Q: Which surface of tRNA pseudouridine synthase B, the enzyme that makes a conserved pseudouridine in tRNA, does this 93-residue minibinder cover? These are the two chains.

Target sequence: MDGIIFIDKAPNITSNQTLKQIRRELNLKSKSGIVGILDPLATGMLPIVIGKATKLSKHIESFKKTYHVKCELGKKSTTGDYEGIITQSHLDSGKKIHANDIINIFKKFLGKQNQIPPMYSGLKINGKKLYKLARQGIVIPRKPRKIFIYDLKYIQLENLSLEFVVTCSKGTYIRTLVEDICSSLGTSGYVTFLRRIKVGSFSEKNMITINNLPKVINIQSNYFFCPEDILILIPNNGCNISNS
Starting binder sequence: SEEDRLEAVFDAYADKAVERGREDLAEDADDVLDSLLEKKVEIEAEQDDDGSIFLYIDDMDDDEVDDLIDALERVFYAIDGNGSDYLSLQYPN

Predicted starting complex, target first:
Amino acid sequence: MDGIIFIDKAPNITSNQTLKQIRRELNLKSKSGIVGILDPLATGMLPIVIGKATKLSKHIESFKKTYHVKCELGKKSTTGDYEGIITQSHLDSGKKIHANDIINIFKKFLGKQNQIPPMYSGLKINGKKLYKLARQGIVIPRKPRKIFIYDLKYIQLENLSLEFVVTCSKGTYIRTLVEDICSSLGTSGYVTFLRRIKVGSFSEKNMITINNLPKVINIQSNYFFCPEDILILIPNNGCNISNS
Amino acid sequence: SEEDRLEAVFDAYADKAVERGREDLAEDADDVLDSLLEKKVEIEAEQDDDGSIFLYIDDMDDDEVDDLIDALERVFYAIDGNGSDYLSLQYPN
């Protein structure tokens, strides 16, 4: 079987565990992969490439993503989510934050962005294995991480829980985005809920949970796409030689 | 060599961990790498110019390898913290 299945990943399971479960449920013997992992705590769209579709992984990885996010204001986390050590924000002045404050801050985050390092400082390890590259003389070029925020949609703020939807370029750090938005609001915050609801043109209607996955894939289903279906979504970049 | 490229990927993540004050996660990354190298798991690592990482894992049908890849994912998630897609995994065999 050659194609792409969009799985609705369950919470508290790794993306690799999800792939292994799919391979067992479908008795897959062919090559397969995951295009863009999801955090173990996250839910939502996980693209599974099978057979010949594994050659499309870089194209799928390049698609923009849409996330449904909830975060708690007034506290910070060592991980940027609820698995970290949660402490009270020293930036919280008791200022009441209204929906319009959030909507106005969201406008400042649209467009080209650089992901900002975490706001708190930690101890750096000197002389630990982190110097391996220098000791071995290997230089790995590192690009500054540039992202693009296409849309930020306010949903609600209730009991210090901010809910929003973000559409962004590949590789956007949602935990960092939350921290930066909250800092601009004059407080701290961390992710309490994360769900990937879109990859490119594919939306929640194109997903299936493992529990609902049939033993034999319906190739006409809303959650399965053959390689040709994906190829028509890839912009023509001036290469008109056979793209099979 | 492929071991050098895999080490470079792990060292890049360990550097991120140190920048975030998570030296414990940098040690965890080193431990996972050491275990993968000790078991001689065949993994090819590719990092694109934008920082995206693709790991191509030989399908050895080995529960210990599966546990190590799960540990790798958990460590990279803990360090990178992205709800997006910088890491992709493939089993080409």
């Amino acid at each position: 079987m050659d194609g792409i299945i969009f799985i609705d990943k369950a919470p508290n399971i790794t993306s690799n565990q999800t792939l292994k479960q799919i391979r067992r449920e479908l008795n897959l013997k062919s090559k397969s992969g995951i295009v863009g992992i999801l955090d173990p705590l996250a839910t939502g769209m996980l693209p599974i490439v099978i057979g010949k579709a594994t050659k499309l992984s870089k194209h799928i990885e390049s698609f923009k993503k849409t996330y449904h996010v909830k975060c708690e204001l007034g506290k910070k986390s060592t991980t940027g989510d609820y698995e970290g050590i949660i402490t009270q924000s020293h930036l919280d002045s008791g200022k009441k934050i209204h929906a319009n404050d959030i909507i106005n801050i969201f406008k400042k985050f649209l467009g080209k962005q650089n992901q900002i390092p975490p706001m708190y400082s930690g101890l750096k390890i000197n002389g630990k294995k982190l110097y391996k590259l220098a000791r071995q003389g290997i230089v790995i070029p590192r690009k500054p991480r540039k992202i693009f925020i296409y849309d930020l949609k306010y949903i609600q703020l209730e009991n210090l829980s901010l809910e929003f939807v973000v559409t962004c370029s590949k590789g956007t750090y949602i935990r960092t985005l939350v921290e930066d938005i909250c800092s601009s609001l004059g407080t701290s915050g961390y992710v309490t809920f994360l769900r990937r609801i879109k990859v490119g043109s594919f939306s929640e209607k194109n997903m299936i949970t493992i529990n609902n996955l049939p033993k034999v894939i319906n190739i006409q289903s809303n959650y399965f796409f053959c390689p040709e279906d994906i190829l028509i979504l890839i912009p023509n970049n001036g290469c008109n030689i056979s793209n099979s | 060599s492929e071991e050098d490229r895999l080490e470079a990927v792990f060292d890049a993540y360990a550097d991120k961990a140190v920048e975030r004050g998570r030296e414990d996660l940098a040690e965890d990354a080193d431990d996972v790498l050491d275990s993968l190298l000790e078991k001689k798991v065949e993994i090819e690592a590719e990092q694109d110019d934008d920082g995206s990482i693709f790991l191509y894992i030989d399908d050895m049908d080995d529960d210990e390898v599966d546990d190590l890849i799960d540990a790798l994912e958990r460590v990279f998630y803990a360090i990178d913290g992205n709800g997006s897609d910088y890491l992709s995994l493939q089993y080409p065999n």

A: It covers a strongly basic face with a few greasy and polar patches. Target lysines and arginines such as K20, K58, R142, K170 and R175 surround the polar stretch T14, S15 and N16, the strand around I34, and exposed rings such as Y120 and Y173. The binder brings many acids, plus a strand that pairs with the target's. All of this, structures and outcomes alike, is computed, not measured; whether any version really binds is unknown.

Q: The first round puts R22L/D30V into the starting design. Is this variant likely to gain or lose affinity for the target?

A: It is predicted to lose affinity, so the starting design stays the best. Binder R22, in a loop, has only passing contact with T78 and T79, and L22 has none that lasts. On helix 2, D30 lies against target K129, while V30 moves to Y131. Valine cannot offer K129 an opposite charge, which may contribute, but the whole pose also shifts and K16 loses its hydrogen bond to Y173.

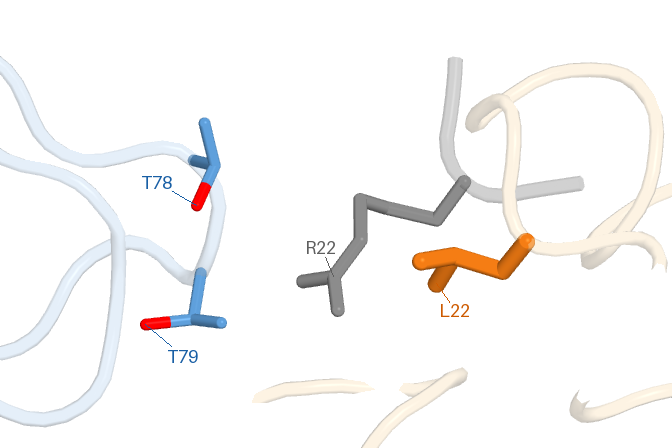
Close-up of R22L, with the old side chain in gray, the new one in orange and target residues T78 and T79 in blue. Each close-up shows one of several predicted models, with close polar atoms joined by dashes; the description keeps to bonds found in a majority of the models.

Q: Next, A8G/R20E/E73D on the same starting design. What outcome for binding would you anticipate?

A: A steep decline, by prediction; the starting design stands. E73, on helix 3, packs against T14, S15 and I37 and hydrogen-bonds to S15 and to the backbone of S15 and N16. D73 gives these up for a salt bridge with R175, and sits near the like-charged D39. The shorter acid probably cannot serve the same site. R20E also removes a like-charge contact with R175, and A8 touches nothing steadily, but the three substitutions cannot be separated.

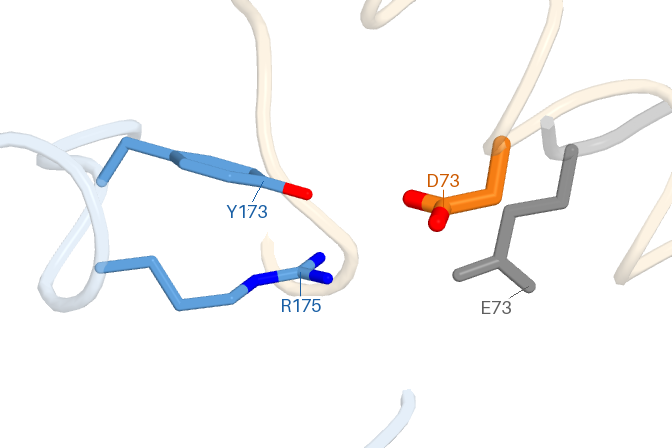
Close-up of E73D, with target residues Y173 and R175.

Q: The third round tries R20L/N82W. Does it weaken or strengthen the association with the target?

A: It is expected to do neither, and the starting design is kept. L20, on helix 1, escapes the like charge of R175 but finds no steady partner. At the start of helix 4, W82 has only glancing contact with D39 and Y173, much as N82 does with D39, T172 and R175. A large ring seems to add little when it finds nothing to pack against.

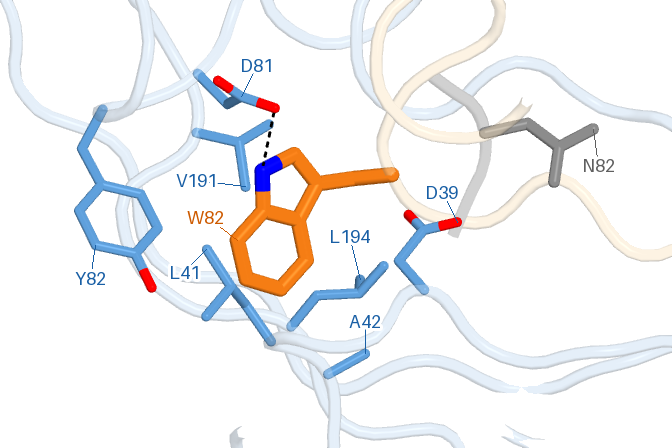
Close-up of N82W, with the surrounding target residues, including D39, D81 and Y82.

Q: Now G21R/E73K, still on the starting design. Would you expect it to help the binder engage the target?

A: No, it should hinder engagement badly, according to the model, and the starting design remains the best. The variant has no reliably predicted placement, so its new contacts can't be read. What is at stake is E73's network with T14, S15, N16 and I37. Lysine reverses the charge there, which plausibly disrupts it, though G21R, in a loop without steady target contact, may share the blame.

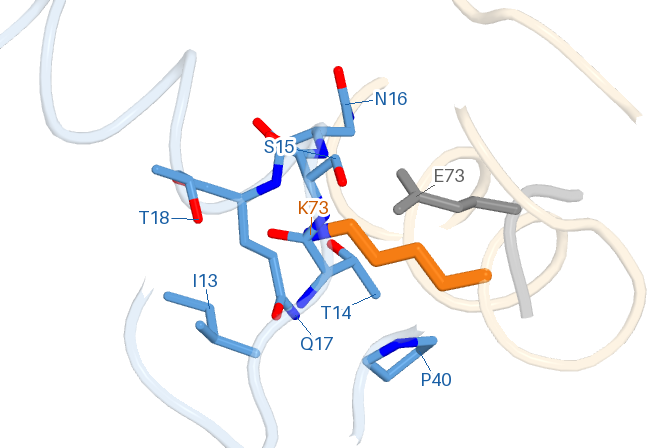
Close-up of E73K, laid onto the earlier design's pose, with target residues including T14, S15 and N16.

Q: What about D4R/V18I/E73W? Does the binder hold the target more or less avidly?

A: Far less avidly, it is predicted, so nothing is carried forward. Again the model settles on no dependable pose. Tryptophan is bulky and uncharged, a poor likely substitute for E73 among those polar partners. V18, on helix 1, packs against I125 beforehand, and D4 has no steady contact; their shares in the loss are unknown.

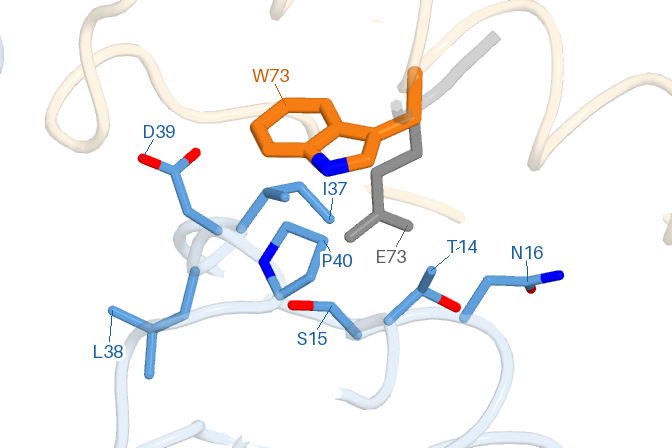
Close-up of E73W, with target residues including T14, S15, N16 and I37.

Q: The sixth round takes G83R/L87Y. Is it likely to gain or lose affinity?

A: It is likely to lose a great deal of affinity, in the model's view, and the starting design holds its place. G83, on helix 4, hydrogen-bonds to Y67 through its own backbone. L87, on strand 3, pairs backbone to backbone with I37 and packs on it. With no trustworthy pose for the variant, one can only suspect that two much larger side chains crowd this close contact.

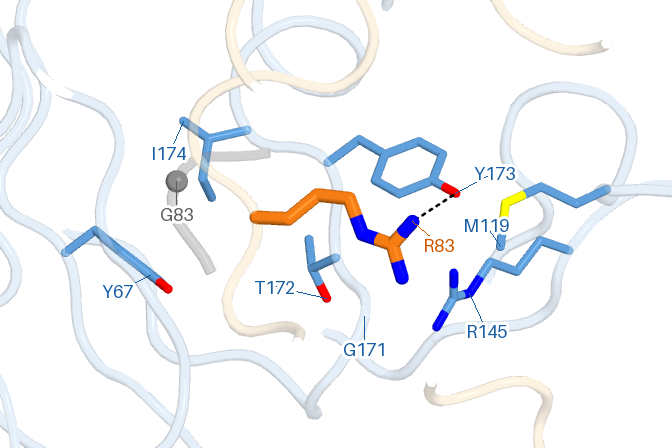
Close-up of G83R, with target residues including Y67, R145 and Y173.

Q: And G83N/Q90F on the starting design: what outcome would you anticipate?

A: A large improvement, by prediction, so both substitutions carry forward in the best design so far. N83 packs on Y173 in place of the backbone bond to Y67. On strand 3, Q90 gives up hydrogen bonds to S57 and the backbone of T54, and F90 packs on G33, V49 and S57 instead. The greasy ring probably suits V49, but the gain belongs to the pair; neither substitution is tested alone.

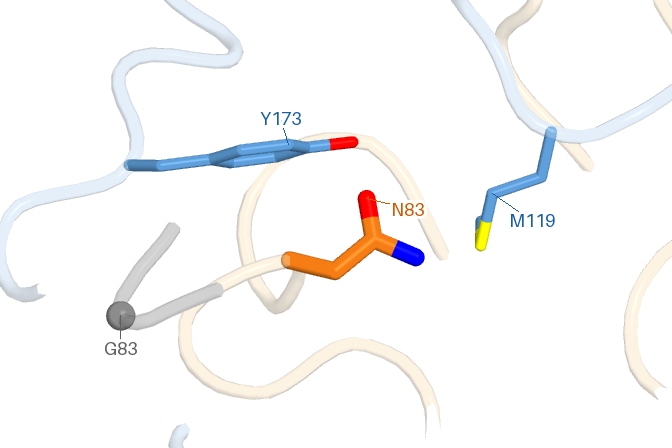
Close-up of G83N, with target residues M119 and Y173.

Q: On that design, V9A/A12E/E19D/F90M. Does this weaken or strengthen the association?

A: It is predicted to weaken it, so the best design so far is unchanged. On helix 1, V9 and A12 both pack on Y120, and both contacts go. E12 gains salt bridges with R142 and R145, while D19 trades E19's bridge to R142 for packing on P118. M90 keeps F90's neighbors and adds T54. Lost greasy cover on Y120 may outweigh the new charge pairs, though four changes blur the cause.

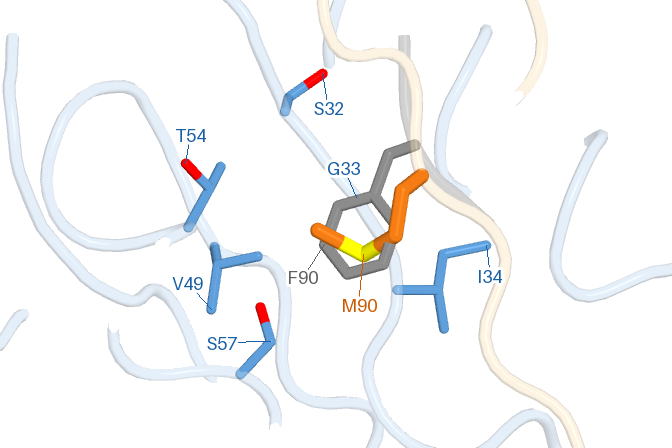
Close-up of F90M, with target residues including G33, V49, T54 and S57.

Q: Would D66N/D70E/F90N help this binder engage the target?

A: No, it should hinder engagement severely, the prediction says; the best design so far stays. On helix 3, N66 swaps a salt bridge with K20 for a hydrogen bond to N16. E70 keeps packing on Q17 but loses T14, and N90 merely grazes S32, G33 and S57. Losing a charge near K20 and a greasy ring near V49 both look costly, but they come together.

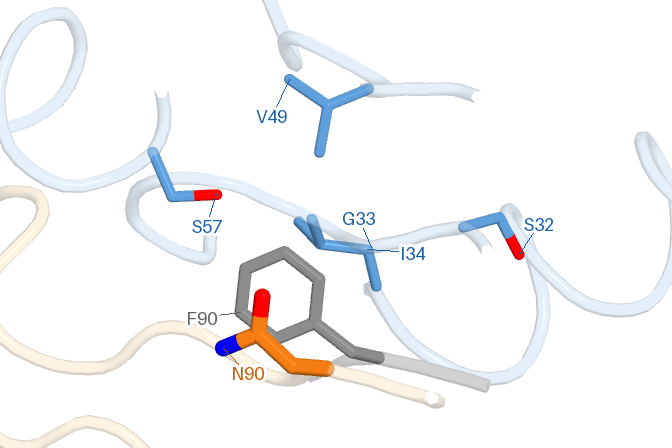
Close-up of F90N, with target residues including G33, V49 and S57.

Q: Then E19A/Y86M/L89I. Does the binder hold the target more or less avidly?

A: More avidly, it is predicted, and by a plain margin; all three substitutions join the best design so far. A19 packs on P118 where E19 had bridged to R142. On helix 4, Y86 packs on M119, G171 and Y173, and M86 on K170 and G171. I89 keeps L89's strand pairing with I34 and its packing on I37, but not its contact with N16. These contacts alone don't explain the gain.

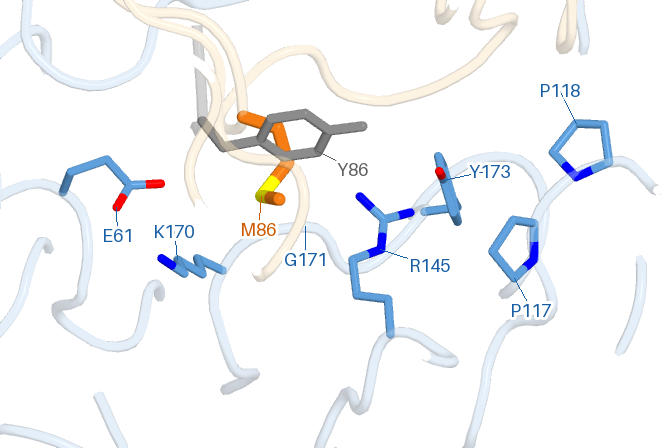
Close-up of Y86M, with target residues including R145, K170, G171 and Y173.

Q: On the updated design comes K16A/E44D/Q47M/N82D. Is it likely to gain or lose affinity?

A: It is likely to gain affinity, by prediction, and all four substitutions are kept. A16 packs on P118, whereas K16 sat near the like-charged R145. N82 only packs on Y173; D82 also forms a salt bridge with R175 and hydrogen bonds to T176 and to the backbone of I174, R175 and T176. An acid beside an arginine makes sense, though K16A may contribute too. Positions 44 and 47 have no steady contact before or after.

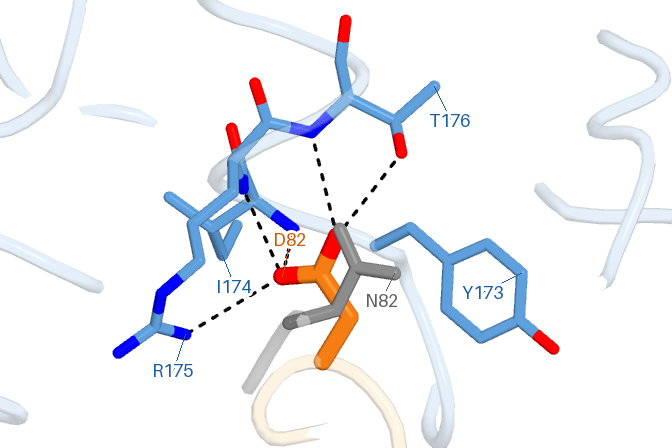
Close-up of N82D, with target residues Y173, I174, R175 and T176.

Q: Next, D15N/A19R/D59F/M86I: what outcome would you anticipate?

A: A decline, by prediction, leaving the best design so far as it was. N15 gains contacts with L130 and Y131, but R19 lies against the like-charged R142. F59, in a loop, loses D59's salt bridges with K20 and R23, and I86 swaps R145, K170 and G171 for M119. Misplaced charge at 19 and missing charge at 59 are plausible causes that can't be told apart.

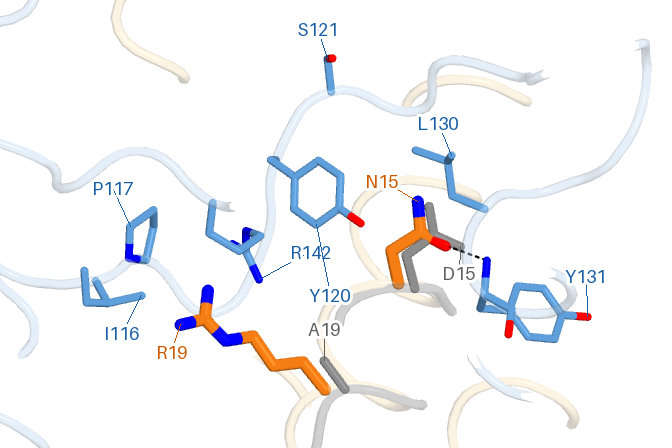
Close-up of D15N and A19R, with target residues including Y120, Y131 and R142.

Q: Does D48E/S84G/M86N weaken or strengthen the association?

A: It is expected to weaken it, so nothing changes in the best design so far. E48 keeps D48's salt bridge with K58. G84 keeps the backbone pairing with I37, but loses S84's packing there and its hydrogen bond to D39. N86 exchanges M86's packing on R145, K170 and G171 for a hydrogen bond to R145. Less side-chain cover at 84 and 86 is the likelier reason, without a way to divide it.

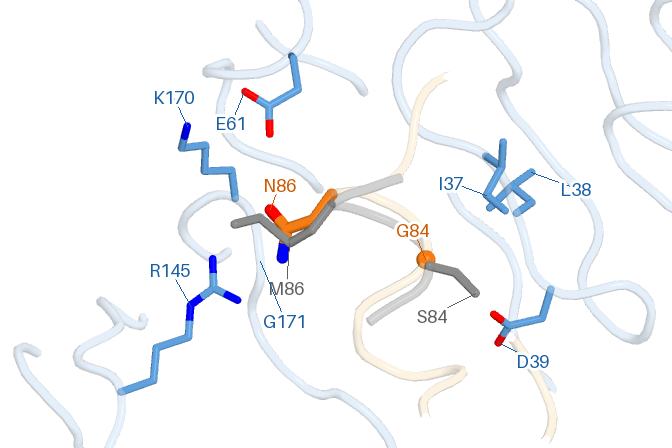
Close-up of M86N and S84G, with target residues including I37, D39, R145 and K170.

Q: Would E23N/D80S/L87V/F90H help the binder engage the target?

A: No, it should hinder engagement, the prediction says, and the best design so far stands. E23 touches nothing steadily. S80 loses D80's packing on P118, while V87 keeps both pairing and packing at I37. H90 still packs on G33 and gains a hydrogen bond to S57, but loses V49. A more polar ring may suit that greasy neighbor less well, though the effect isn't isolated.

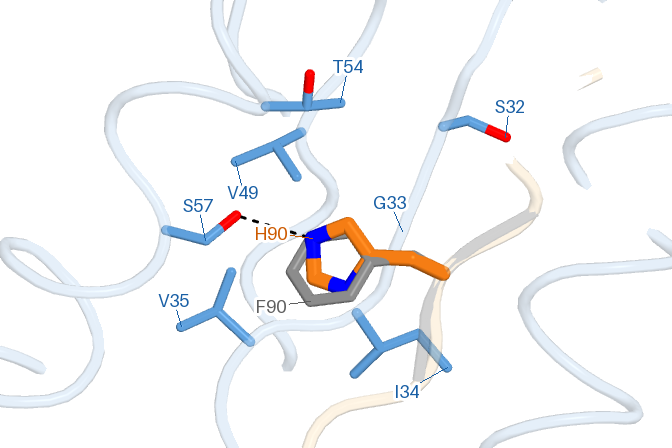
Close-up of F90H, with target residues including G33, V49, T54 and S57.

Q: And A14M/D48K/N83A: more or less avidly?

A: Less avidly, it is predicted, so the best design so far is retained. M14 only grazes L130. K48 puts a positive charge where D48 had bridged to K58, and nearby E46 loses its bridge to K58 as well. A83 packs on G171 and Y173 but gives up N83's hydrogen bond to R145. Reversing the charge opposite K58 is a reasonable suspect, not a proven one.

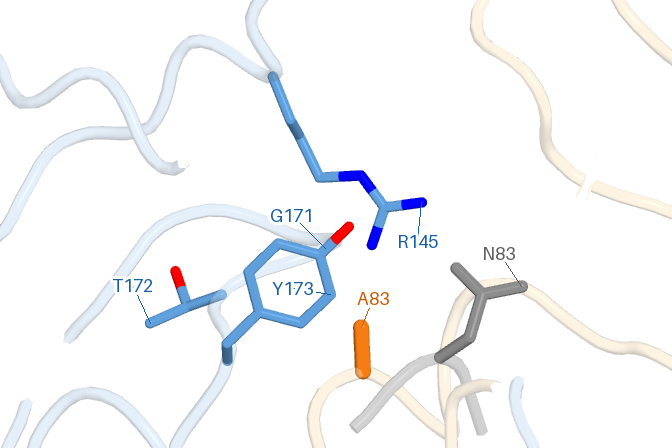
Close-up of N83A, with target residues R145, G171, T172 and Y173.

Q: Which design finishes as the best overall?

A: The one completed by K16A/E44D/Q47M/N82D, which also carries G83N/Q90F and E19A/Y86M/L89I. It is predicted to bind far better than the starting design.

Final binder sequence: SEEDRLEAVFDAYADAAVARGREDLAEDADDVLDSLLEKKVEIDAEMDDDGSIFLYIDDMDDDEVDDLIDALERVFYAIDGDNSDMLSIFYPN

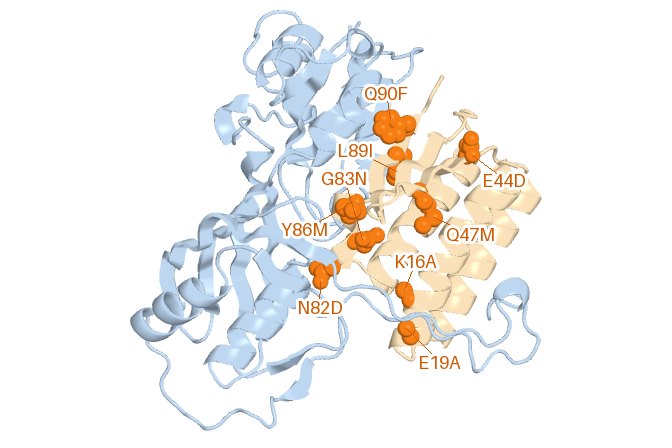
The whole final complex, with the target in pale blue, the binder in pale orange and the side chains that differ from the start as orange spheres.

Q: So what does this target want from a binder?

A: The predictions favor acids facing its basic residues: binder D48 toward K58, D59 and D66 toward K20, and D82 toward R175. They favor keeping E73 by T14, S15 and N16, since aspartate, lysine and tryptophan there all come with large predicted losses, albeit always alongside other changes. At position 90, phenylalanine over G33 and V49 is favored; methionine, histidine and asparagine each appear in weaker variants. L87 and I89 suit the strand edge at I34 and I37, and M86 suits the surface by K170 and G171. Small alanines at 16 and 19 fit against P118.

What to avoid is positive charge near R142 or K58, bulk at positions 83 and 87, and trading away greasy cover on Y120. Most of these lessons come from combined substitutions, so each is a lead to test singly, not a settled rule.